The target is the bacterial sulfur carrier protein ThiS: MRLIVNGAATDVVGPTVADLLATCLNDARPHGIAVAVNGEVVCRSDWPRWALAEADTVEIVTAVQGG

The starting design is an 80-residue minibinder: PSEAEREEMRRRNANLVLLAGRQALRIKARQPLSPRANELLNQALAKIARLEASKDDDEVSRLFFEIVGLLEDFMEEVRQ

Backbone model:
């Protein structure tokens, strides 16, 4: 399926947020991030079961780190 | 990272927590909230305001995680 991830078209294999994170970050449960789907924040506990749909908009946001 | 990159990251942090705050407010508008859920929401909204005003990366990072945690607890509270 094809999603919009951080404003860019992204093809993903699995149906869940966890699958997307494994594809995009090579880590299904990365630390220091938050995820929103279609303007709705998805709790970390829901990532393995949150089903994505074609053309969903996903924001993956990392906390800013000081230098 | 450059100052421009850090500023962009701060902006993304602010945008996400604002999005999360609007999500929580939409839930409040659709259903009555328990006293605990209201407390969690109010704490999160206050921290969102603090995060938006901050130029300190460590403070923004700390508030970002606190807000996300508060809103995750809020969602669990309203879910029962």

The site on ThiS centres on a hydrophobic strand surface formed by Ala34, Val61 and Ala63. On one side lies the target's tail, with Val64, and on the other a loop bearing Val41 and Cys43 leads into a short helix, Arg44 to Asp46. The binder lays its first and third helices across this surface. All structures and binding calls here come from computation, not measurement.

The first candidate, Leu16Met, is predicted to bind better than the starting design. Leu16, on the binder's first helix, touches target Ala34 and Val61. Methionine keeps both and adds Val35, Ala36 and Glu59, probably because its longer, flexible chain can lie along the strands. This variant becomes the parent sequence, the best so far and the base for further mutations.

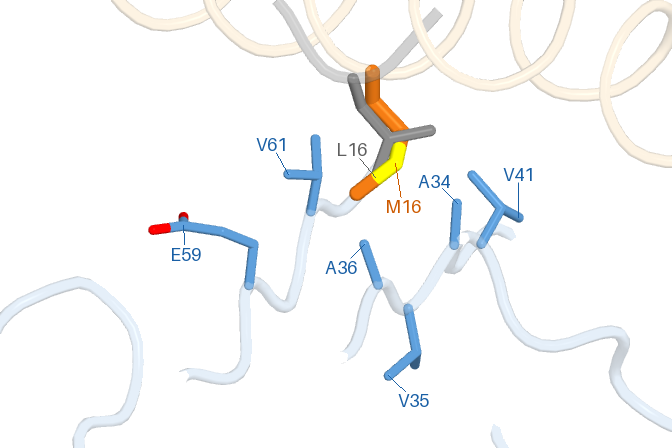
Leu16Met, with the old side chain gray, the new one orange and target residues, including Ala34, Ala36 and Val61, blue. Each close-up shows one of several predicted models, with close polar atoms joined by dashes; the text counts only contacts that most of the models share.

The predicted effect of Gln23Leu/Phe64His, judged against the parent sequence, is a large reduction in binding. In the parent, binder Gln23 hydrogen-bonds to the backbone of target Val41, while Phe64, on the third helix, covers the central hydrophobic patch. The variant cannot be placed reliably, and either mutation could be responsible.

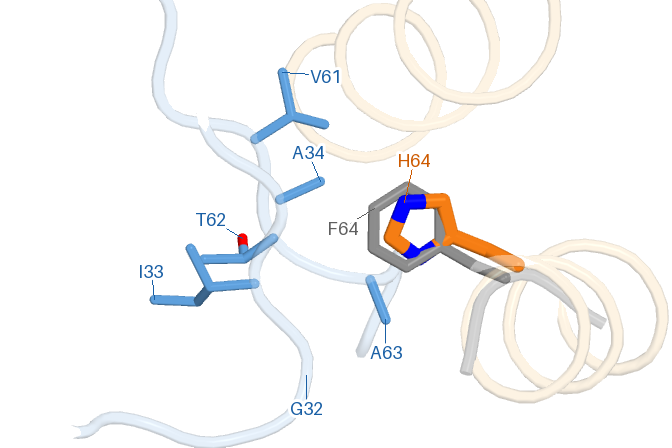
Phe64His laid onto the parent's pose, near target Ile33, Ala34, Val61 and Ala63.

After Ala20Leu, the computed affinity is lower. Both side chains rest against target Val41, so the extra bulk on the first helix finds no new partner. The space there may simply suit a small residue.

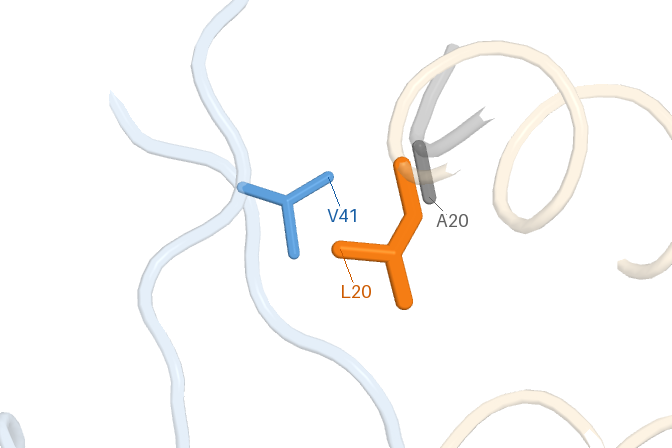
Ala20Leu beside target Val41.

Modelled binding for Arg10Lys is weaker than for the parent sequence. Lysine still reaches target Val64 from the first helix, but binder Asn13 loses its hydrogen bond to that residue's backbone, and binder Asp57 loses touch with it. Keeping the charge is apparently not enough to preserve this arrangement.

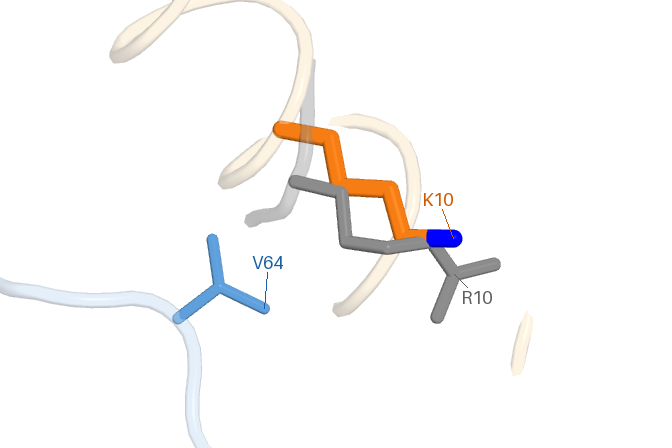
Arg10Lys beside target Val64.

For Gln23Phe/Glu72Trp, the prediction is greatly weakened binding. The parent's Gln23 and Glu72 hydrogen-bond to the target backbone at Val41 and Arg44, respectively. Large aromatics would be poor substitutes in those roles, but the variant yields no dependable pose in which to check this.

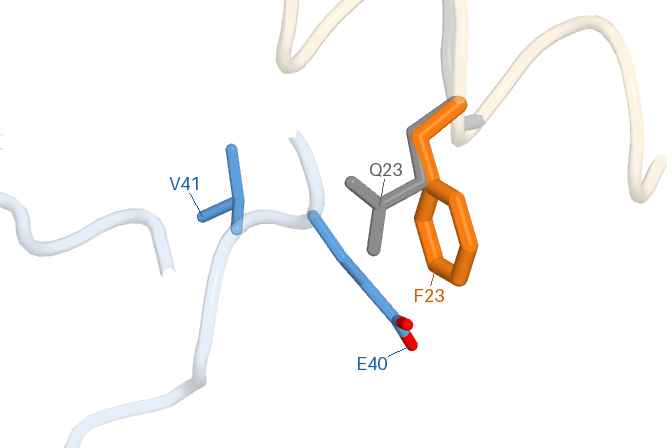
Gln23Phe superimposed on the parent's pose, with target Glu40 and Val41.

Asp57Met brings a reduction in predicted binding. This third-helix position contacts target Val64 with either side chain, so the added hydrophobicity reaches nothing new, and binder Arg10 loses its own contact with that valine.

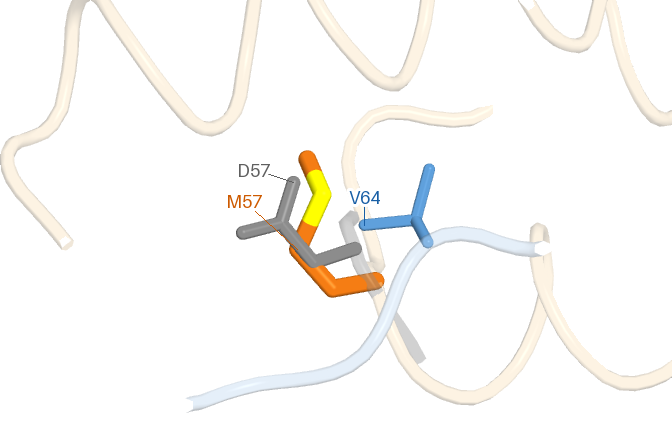
Asp57Met next to target Val64.

With Asn13Phe, the expected affinity is lower. Asn13, on the first helix, hydrogen-bonds to the backbone of target Thr62 and Val64. The ring gives up both bonds and leans on target Val61, while binder Arg10 and Asp57 let go of the tail and binder Leu19 leaves target Val41. The new packing seems not to repay those losses.

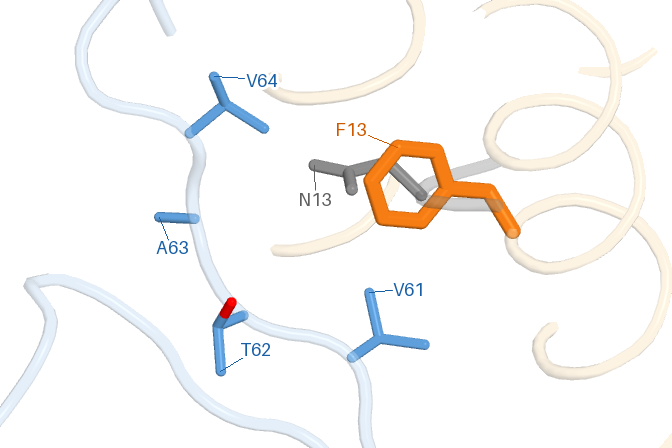
Asn13Phe with target Val61 through Val64.

The Ser61Asn candidate is modelled as binding less strongly than the parent sequence. Either side chain hydrogen-bonds from the third helix to the backbone of target Val64. The cost may be indirect, since binder Asn13 loses its bond to the same residue and its packing against target Ala63 and Val64.

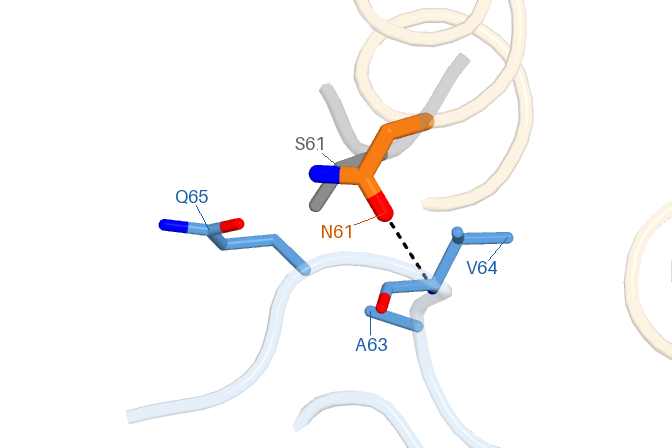
Ser61Asn near target Ala63, Val64 and Gln65.

For Arg10Met, the computed call is weaker binding. Methionine makes no lasting contact where arginine met target Val64, and binder Asn13 again loses its bond to that residue. Both replacements at position 10 thus suggest that arginine helps organise the neighbouring contacts.

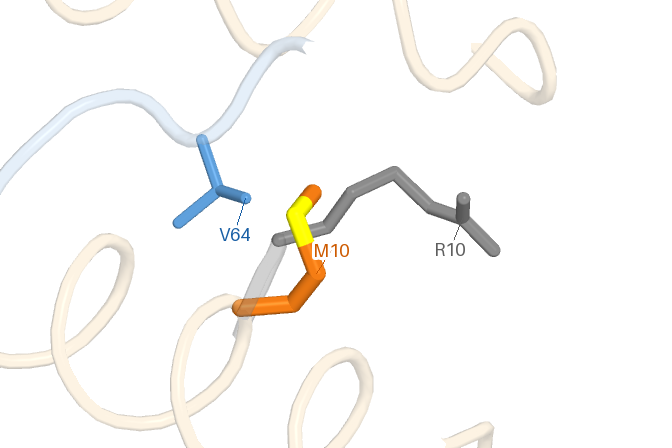
Arg10Met with target Val64.

The effect of Phe65Ala on predicted binding is an improvement. The third-helix phenylalanine lies against target Gly32 and Ala63, whereas alanine touches target His31. A large ring in an interface is not necessarily useful, and removing this one may let the helix settle more comfortably. Ala65 joins Met16 in the parent sequence.

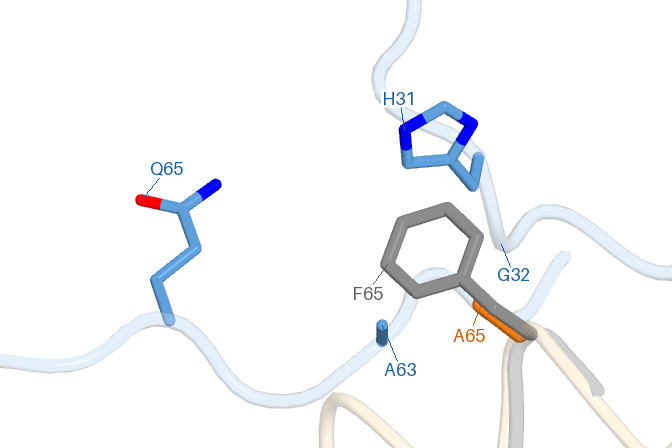
Phe65Ala among target His31, Gly32, Ala63 and Gln65.

After Phe64Asp, the modelled affinity is far lower. Binder Phe64 spans target Gly32, Ile33, Ala34, Val61 and Ala63, while aspartate holds no stable contact. A short, charged side chain is costly to bury and presumably cannot replace the ring over this nonpolar surface.

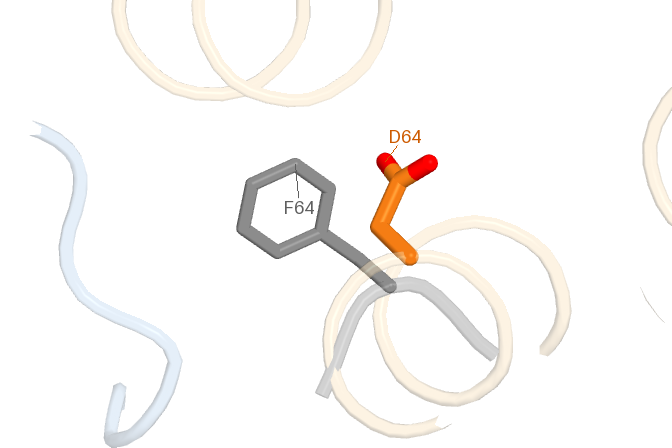
Phe64Asp, with the parent binder laid onto the variant's pose.

Predicted binding for Glu72Asn is about level with the parent sequence, which stays as it is. In this parent, Glu72 only grazes target Cys43 and Arg44. Asparagine makes a hydrogen bond to the Arg44 backbone, but binder Phe64 loses target Ile33, and the two changes may offset each other.

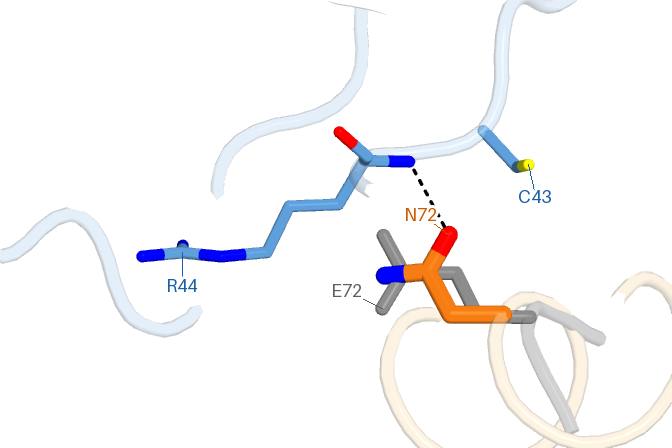
Glu72Asn beside target Cys43 and Arg44.

Val68Ile/Glu72Arg is predicted to weaken binding severely. Both original third-helix residues make only marginal contact, Val68 with target Ile33 and Ala34, and Glu72 with target Cys43 and Arg44. Crowding, or a positive charge near Arg44, could be the trouble, but there is no trustworthy pose and neither mutation is tested alone.

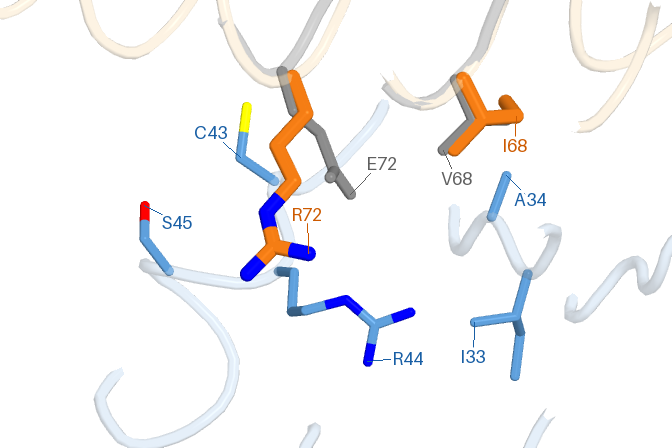
Val68Ile/Glu72Arg overlaid on the parent's pose, near target Ile33, Ala34, Cys43 and Arg44.

The computed effect of Leu19Glu is a reduction in binding. Leucine, on the first helix, covers Gly39 and Val41 in the target's loop, and glutamate retains only Val41. A carboxylate is probably a poorer match for this nonpolar spot.

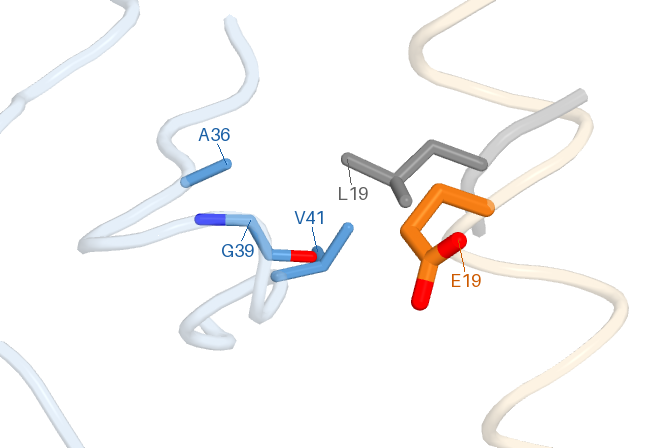
Leu19Glu with target Ala36, Gly39 and Val41.

After Asn13Met/Glu72Asp, the predicted affinity is higher. Binder Met13 trades asparagine's backbone bonds for packing against target Val61, and binder Asp72 hydrogen-bonds to the backbone of target Arg44. Binder Arg12 gains a salt bridge to target Glu59, while binder Asp57, Val60 and Ser61 all release target Val64, so a hold on the tail appears dispensable here. Phenylalanine at 13 also reached Val61, and asparagine at 72 also bonded to Arg44, without benefit, so neither contact alone explains the gain. Both mutations enter the parent sequence, with the credit unassigned.

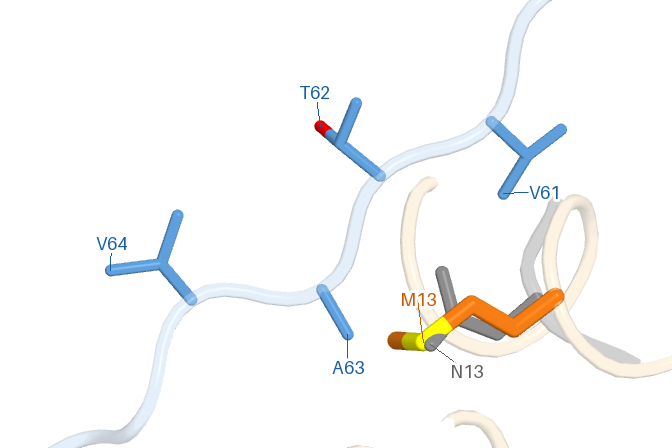
Asn13Met alongside target Val61 through Val64.

Modelled binding for Gln23Val falls far below that of the parent sequence. Valine cannot make glutamine's hydrogen bond to the backbone of target Val41 and hardly reaches that residue. Binder Phe64 also loses target Ala34, and binder Ala65 loses target His31, suggesting that the bond helps seat the whole binder.

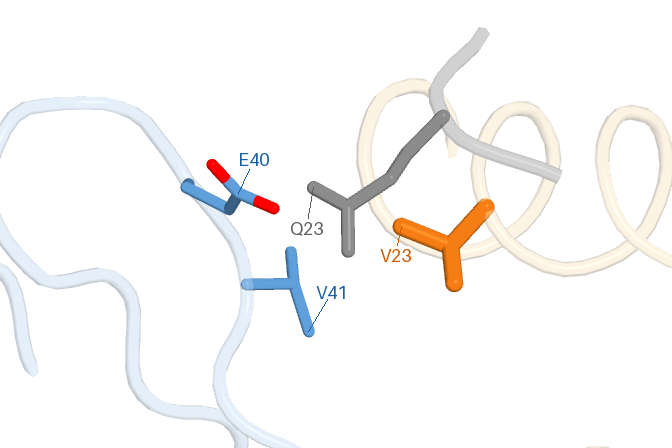
Gln23Val near target Glu40 and Val41.

For Met16Leu/Ala65Ser, the prediction is weakened binding. Binder Ser65 keeps alanine's contact with target His31, but Leu16 gives up target Val35, Ala36 and Glu59. The earlier single mutation at 16 points to leucine as a likely cause, though serine may contribute.

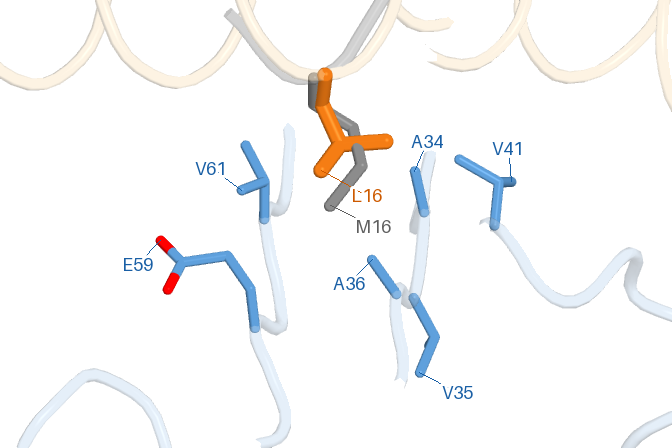
Met16Leu with target residues including Ala34, Val35, Ala36, Glu59 and Val61.

Ser61Tyr/Phe64Ser produces a large drop in computed binding. Binder Tyr61 lies against target Ala63, Val64 and Gln65, where serine made little contact, but binder Ser64 merely brushes Ala63 and vacates the rest of the central patch. The loss of Phe64 is the likelier cause, given Phe64Asp, although this pair does not isolate it.

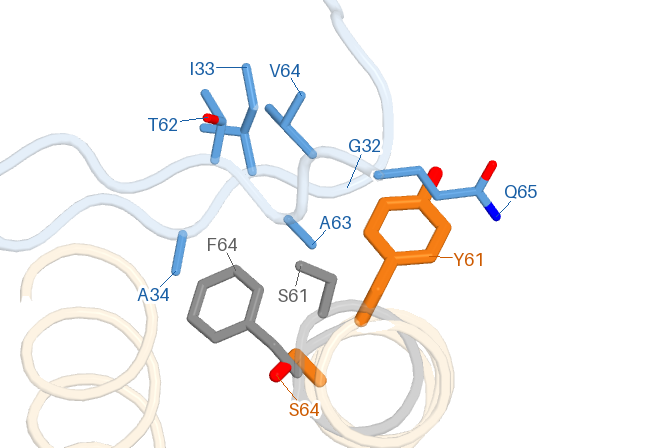
Ser61Tyr/Phe64Ser with target Gly32 through Ala34 and Thr62 through Gln65.

After Asp58Asn, the expected affinity is about the same, and the mutation is not kept. Asp58, on the third helix, only skims target Gly66, and asparagine has no consistent partner, as fits a peripheral position.

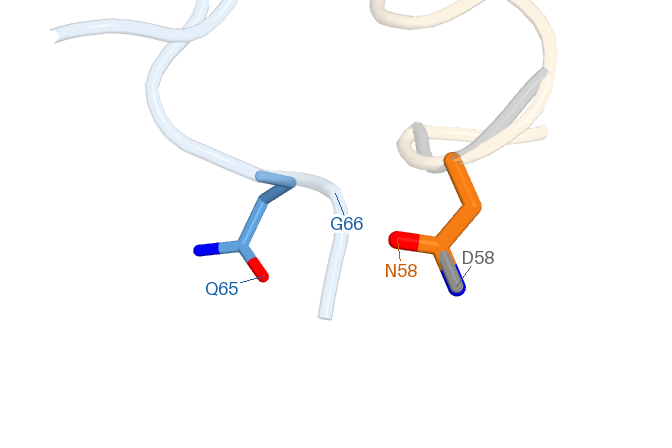
Asp58Asn near target Gln65 and Gly66.

The best design carries Asn13Met/Leu16Met/Phe65Ala/Glu72Asp, has a confidently modelled interface and is predicted to bind far better than the start: PSEAEREEMRRRMANMVLLAGRQALRIKARQPLSPRANELLNQALAKIARLEASKDDDEVSRLFAEIVGLLDDFMEEVRQ

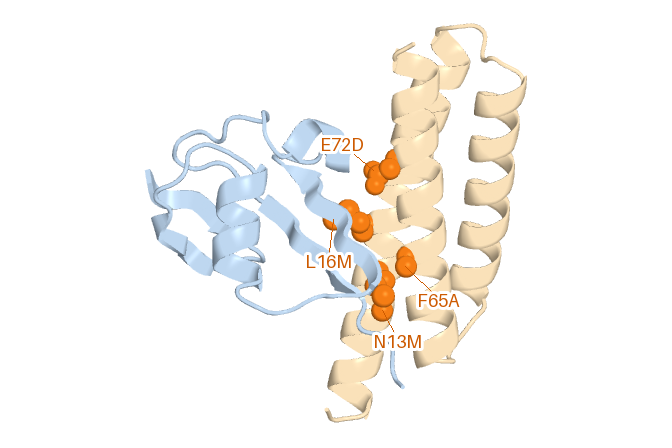
The final complex, with ThiS pale blue, the binder pale orange and the side chains that differ from the start as orange spheres.

Against ThiS, the predictions favor hydrophobic cover over the target's Ala34 and Val61, supplied by a phenylalanine at binder position 64 and a flexible methionine at 16. Around target Val41, they favor a binder glutamine at 23 to bond with the backbone, a nonpolar leucine at 19 and a small alanine at 20. Alanine is preferred to phenylalanine at 65, and methionine at 13 with aspartate at 72 is supported as a pair. Polar contacts line the edge of the best model, including salt bridges from binder Arg12 to target Glu59 and binder Arg79 to target Asp46, though neither is tested directly.

The changes the predictions most discourage are replacing binder Phe64 with a small or polar residue and removing the hydrogen bond made by binder Gln23. They also count against bulk at 20, a negative charge at 19 and an aromatic ring at 13, and none of the substitutions tried at 10, 57, 58 or 61, facing the target's tail, improves predicted binding.